Substitutions in a minibinder against a Nudix hydrolase domain

The target is a Nudix hydrolase domain-containing protein from Bacillales.

Target sequence: MISTYVNWGKARVKLSWQASEELPERDLITSVHGFCFDQHGQLLMVDLNDRGWDFPGGHIEADETPIQCFKREAYEEGYVSGACQLLGAIAVDHHDNPNFDPNGKYPIVGYQVFYRMTIEKIHPFEADYEASRRTFIDHHDVADYYPKWSELYQAVMDEALKVK

Starting binder sequence: NSLPDPKNMTREEVIDLLEEVLSGPEDEALEKRALIALYFLSKRLSPEEEEAIHNAIDGYHRGFSDPEDVVREALEVLR

In silico complex, binder last:
Amino acid sequence: MISTYVNWGKARVKLSWQASEELPERDLITSVHGFCFDQHGQLLMVDLNDRGWDFPGGHIEADETPIQCFKREAYEEGYVSGACQLLGAIAVDHHDNPNFDPNGKYPIVGYQVFYRMTIEKIHPFEADYEASRRTFIDHHDVADYYPKWSELYQAVMDEALKVK
Amino acid sequence: NSLPDPKNMTREEVIDLLEEVLSGPEDEALEKRALIALYFLSKRLSPEEEEAIHNAIDGYHRGFSDPEDVVREALEVLR
Repeated sequence: MISTYVNWGKARVKLSWQASEELPERDLITSVHGFCFDQHGQLLMVDLNDRGWDFPGGHIEADETPIQCFKREAYEEGYVSGACQLLGAIAVDHHDNPNFDPNGKYPIVGYQVFYRMTIEKIHPFEADYEASRRTFIDHHDVADYYPKWSELYQAVMDEALKVK
Repeated sequence: NSLPDPKNMTREEVIDLLEEVLSGPEDEALEKRALIALYFLSKRLSPEEEEAIHNAIDGYHRGFSDPEDVVREALEVLR
């Protein structure tokens, strides 16, 4: 299991990758994300207006499942659709966070769920939502686009690359 | 003119936008505009300030804070 610590201001959280074929409990899922590959094996990147180059993803809306959320985000941000496979989740662990509010609305351990999409259709990009542009890259170049790339995210990518 | 492009706002314009987010009723469109303005302003700030703002925005997108929390933390950085 690959783990790392990050600091969000004074918050210290532990991120851990957990490959799984089963979703965490829905109440513990805080966001969904994923890696979308085209027919040539190239990785989709999206330039999000409030955070730069990233992967499709976001918050689950009312009345949608995690996989429905990921499909919606991939369409809205990257204008792609295709078959999705659950990879697992990054656990966000606040046990070592001195500023965590145990009476607050957020879980002490929450999960960022990750999917792989095998893209079946690339729709015309219209920039109607949260992304200004998209590109398809060799996944070996991902750190040139996503500066927070780490061994943690590489473990998620390695799981995505195993898909049959 | 009445609403500058969020990608090109000055530090003072961003502060005013953040204060508007906190002073009024919850407004998703205004909050999204504020996050964009913060991201683009952060590119023109010191590395320490940029990191603080990026980390605040990340916390929201990971589902562990609200946009108002990002705004409050950002105001502490910018003021």

All structures and outcomes here are computed rather than measured, so real binding may differ.

The first mutant, I57H in helix 3, comes out ahead in the prediction. Ile57 only grazes the target's Asp50, whereas histidine rests against Asp50 and Arg51 and hydrogen bonds to both. A ring that can donate and accept hydrogen bonds probably suits this charged pair better than a hydrocarbon does. This mutant becomes the parent sequence.

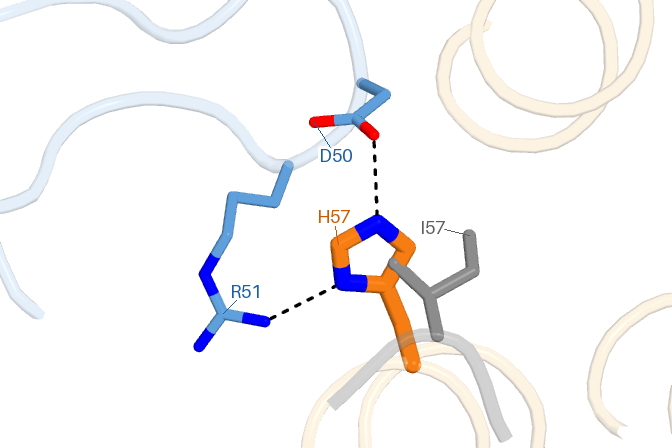
I57H, with the old side chain in gray, the new one in orange and target Asp50 and Arg51 in blue. The close-ups each come from a single predicted structure, whose polar contacts are dashed; some don't hold up in repeat predictions, and the text doesn't count them.

Combining L35M in helix 2 with H54I and R62K in helix 3 scores far below the parent sequence. Ile54 has little of histidine's contact with target Lys148, and Lys62 lacks arginine's hydrogen bonds to target Thr30, Ser31 and His33. The binder's His57 also loses its new hydrogen bonds. No single substitution can be blamed.

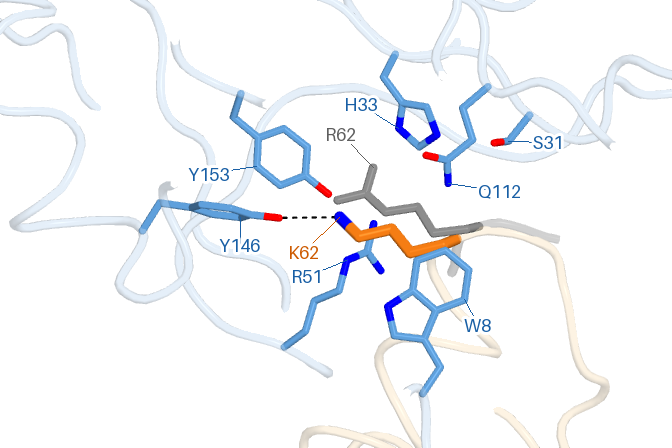
R62K among target residues including Trp8, His33 and Gln112.

I36L, in helix 2, is predicted to diminish binding sharply. Isoleucine lies against target Asn49 and Asp50, while leucine reaches only Asn49. The branching of the side chain may matter, but this small contact change does not explain so large a drop.

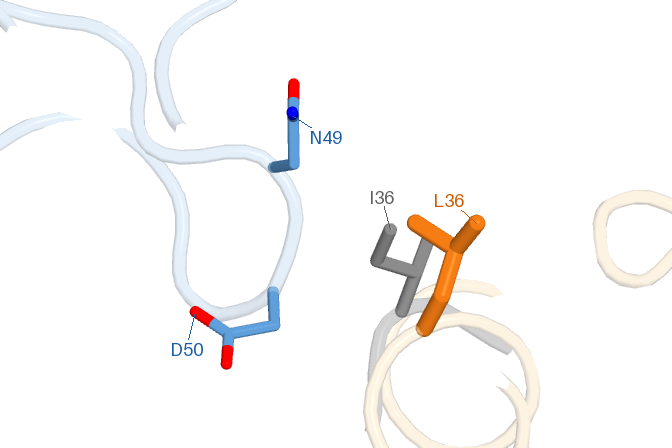
I36L beside target Asn49 and Asp50.

R62H, together with S65M and D66V in the following loop, falls far behind in the prediction. His62 still touches target Trp8 but lacks arginine's hydrogen bonds to Thr30, Ser31, His33 and Tyr146. The binder's loop gives up its hydrogen bonds to target Tyr106, and uncharged Val66 cannot keep the salt bridge to target Lys105. Any of these losses could contribute.

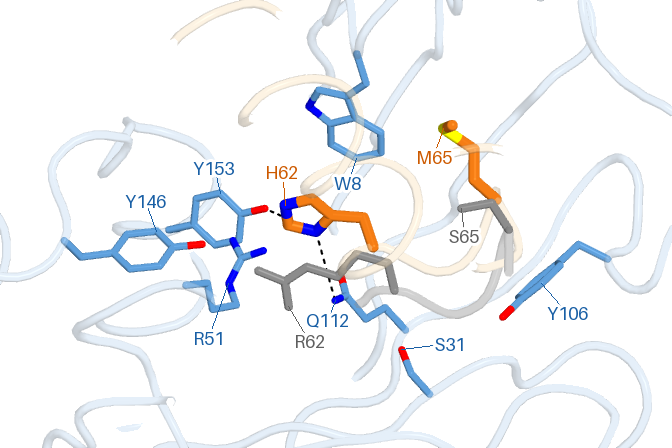
R62H and S65M with target residues including Trp8, Tyr106 and Gln112.

A mutant carrying Y39Q and F40Y in helix 2, plus H54F, scores far below the parent sequence. Previously, Tyr39 lay across target Asp50, Arg51 and Gly52, Phe40 brushed target Asn49, and His54 met target Lys148. The mutant cannot be placed reliably on the target, so its contacts are unknown.

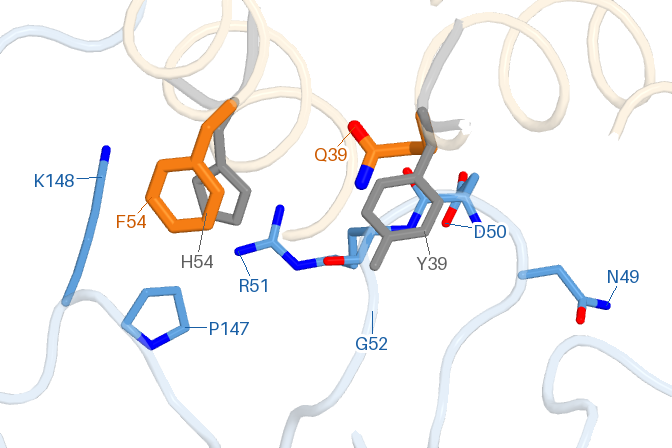
Y39Q and H54F laid onto the parent sequence's pose, near target Asp50, Arg51, Gly52 and Lys148.

E73Q, in helix 4, leaves the prediction about level. Glutamine loses glutamate's contact with target Gly9 but keeps the hydrogen bond to the backbone of Lys10, which needs no negative charge. The parent sequence stays.

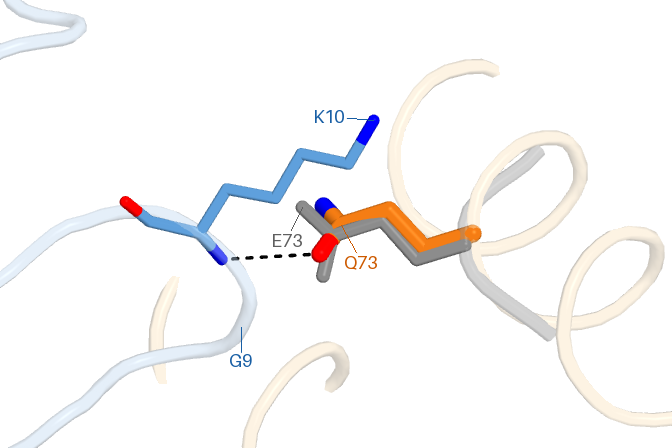
E73Q beside target Gly9 and Lys10.

With L35F, the binder scores about the same as the parent sequence, and the substitution is not kept. The larger ring settles against target Asp50, which leucine hardly reached. However, the binder's Ile36 and His57 stop leaning on Asp50, and its Asp58 loses a salt bridge to target Lys148, so gains and losses may cancel.

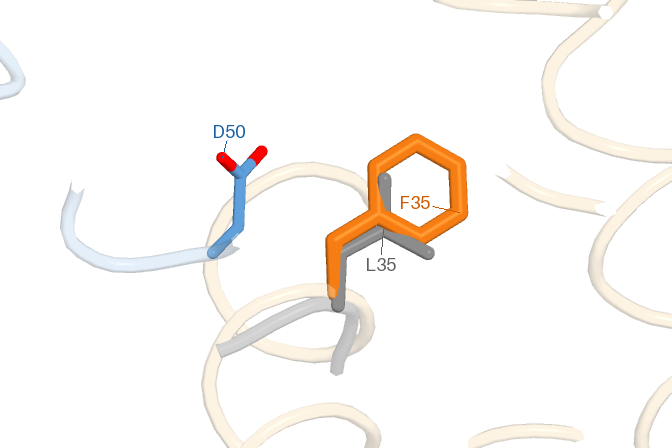
L35F next to target Asp50.

L35Y comes out behind in the prediction. Tyrosine meets target Asp50 as phenylalanine did, but this time the binder's His57 also loses its hydrogen bond to that residue. The added hydroxyl may disturb the polar arrangement there.

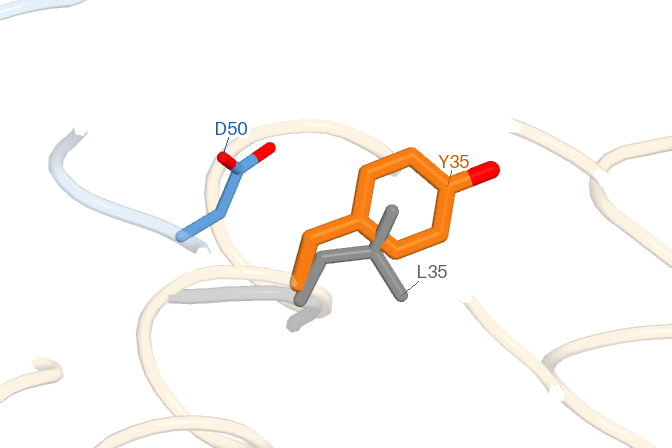
L35Y next to target Asp50.

E73I makes little difference to predicted binding and is set aside. Isoleucine keeps the contact with target Gly9 but cannot hydrogen bond to the Lys10 backbone. Neither that bond nor the charge at binder position 73 appears essential.

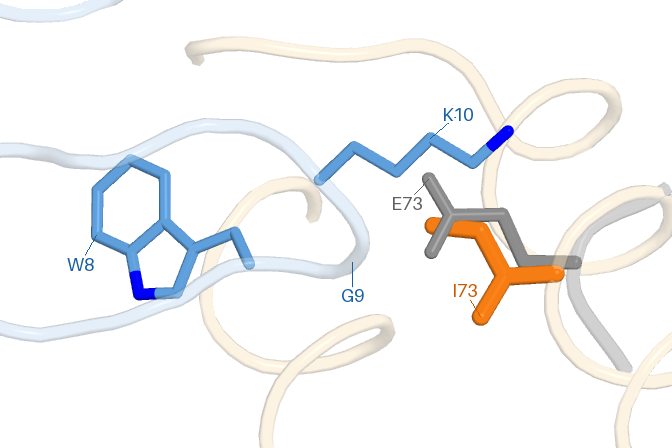
E73I near target Trp8, Gly9 and Lys10.

Together, Y39G, H54E and D58E are predicted to diminish binding greatly. Glycine removes the ring that covered target Asp50 through Gly52, and Glu54 finds no stable partner. In helix 3, Glu58 trades aspartate's salt bridges with target Arg51 and Lys148 for a hydrogen bond to Tyr146. The binder's His57 loses its hydrogen bonds too, leaving several possible causes.

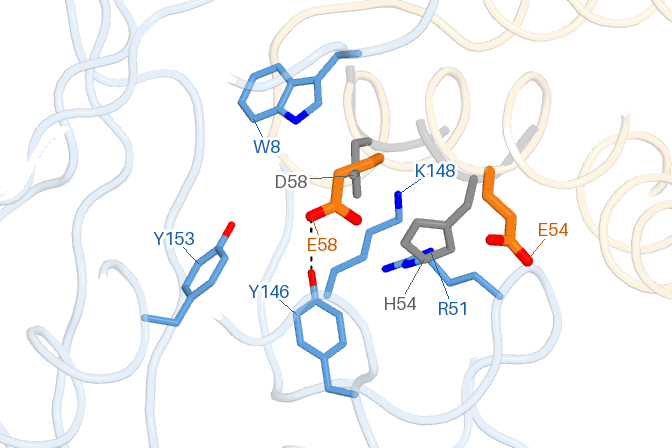
D58E and H54E with target residues including Arg51, Tyr146 and Lys148.

The combination of D58M, D66E and E76K lands far behind in the prediction. Met58 touches target Arg51 but forms no salt bridges, while Glu66 retains aspartate's links to target Lys105 and Tyr106. In helix 4, Lys76 puts a positive charge beside target Lys10, where glutamate made a salt bridge. Repulsion may contribute, as may the lost hydrogen bond from binder His57 to target Asp50.

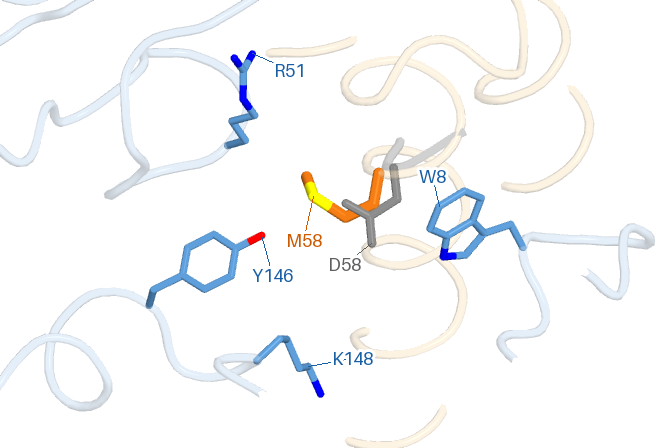
D58M among target Trp8, Arg51, Tyr146 and Lys148.

L35H with D66E and E73W scores far below the parent sequence. His35, like leucine, only skims target Asp50, and Trp73 drops the hydrogen bond to target Lys10. Here Glu66 touches target Lys105 without the salt bridge or the bond to Tyr106, and binder His57 loses its hydrogen bonds. The combined polar losses are a plausible cause.

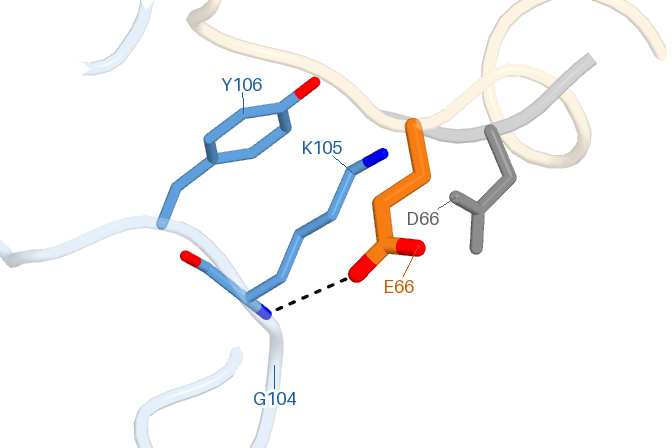
D66E beside target Gly104, Lys105 and Tyr106.

A mutant joining L35F with N55G and R62K in helix 3 is predicted to boost binding. Phe35 makes fuller contact with target Asp50 than leucine did. Gly55 sheds asparagine's contacts with target Asn7 and Lys148 but keeps the backbone hydrogen bond to Gly9, and binder Glu51 now pairs with that lysine. Lys62 loses arginine's side-chain bonds to target His33 and Tyr146, yet still nestles against Trp8, His33 and Gln112, its backbone bonded to Thr30 and Ser31. L35F alone was neutral and R62K appeared in a poor mutant, so the gain may depend on N55G or on the combination. All three enter the parent sequence.

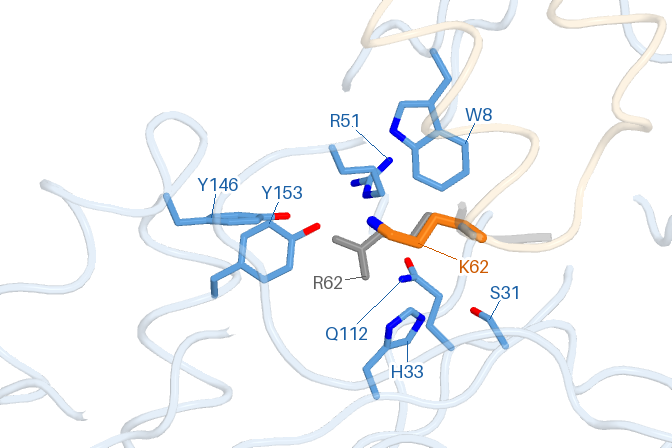
R62K with target residues including Trp8, Ser31, His33 and Gln112.

D58N scores on a par with the new parent sequence and is not adopted. Asparagine stays against target Trp8 and replaces the salt bridges to Arg51 and Lys148 with a hydrogen bond to Arg51. A neutral polar group of similar size seems to suffice.

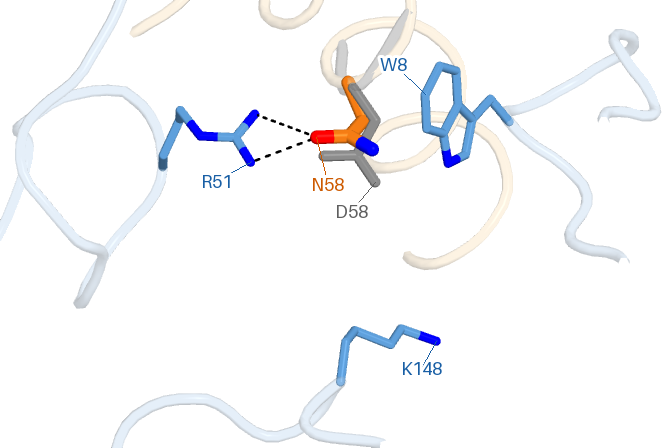
D58N near target Trp8, Arg51 and Lys148.

A56P, in helix 3, comes out behind in the prediction. Proline presses against target Gly9, which alanine only brushed, but binder Gly55 and His57 lose their hydrogen bonds to the target. Proline has no backbone amide hydrogen and may distort the helix that positions these neighbors.

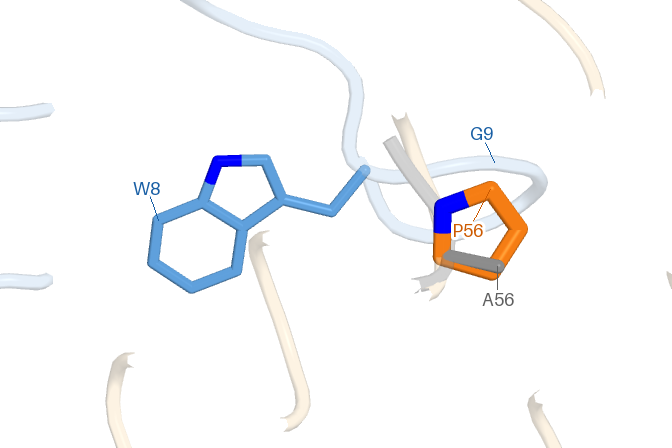
A56P beside target Trp8 and Gly9.

The best design carries L35F, N55G, I57H and R62K. It scores far above the start and has a confidently predicted interface.

Final sequence: NSLPDPKNMTREEVIDLLEEVLSGPEDEALEKRAFIALYFLSKRLSPEEEEAIHGAHDGYHKGFSDPEDVVREALEVLR

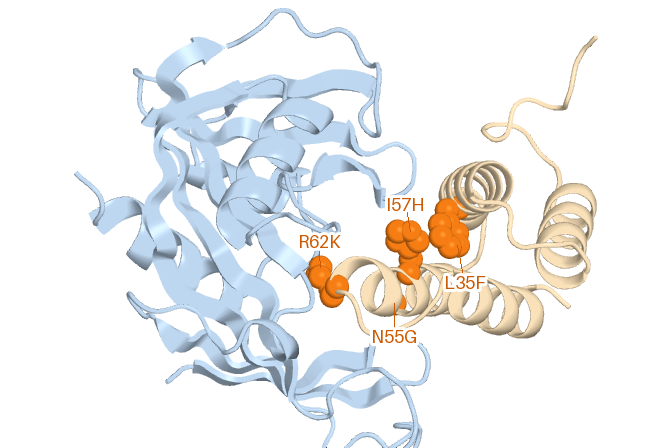
The final complex, with the target in pale blue, the binder in pale orange and the substituted side chains as orange spheres.

The predictions favor a binder that surrounds the target's Asn49 to Gly52 stretch with isoleucine at 36, tyrosine at 39 and histidine at 57. The histidine has the clearest support: it helps on its own, and every mutant seen to lose its hydrogen bond to target Asp50 falls behind.

Elsewhere, the favored binder has a long basic side chain at 62 and a hydrophobic ring at 64 against target Trp8, with aspartate or asparagine at 58. Its Glu51, Asp66 and Glu76 face target Lys148, Lys105 and Lys10, respectively, its Lys32 pairs with target Glu130, and its backbone at 60 and 61 bonds to target His59. Most of these positions were changed only in groups or never, so their requirements are less certain. Position 73 tolerates glutamine or isoleucine.

The predictions argue against leucine at 36, tyrosine at 35 and proline at 56 and, more tentatively, against removing the ring at 39 or placing a positive charge at 76.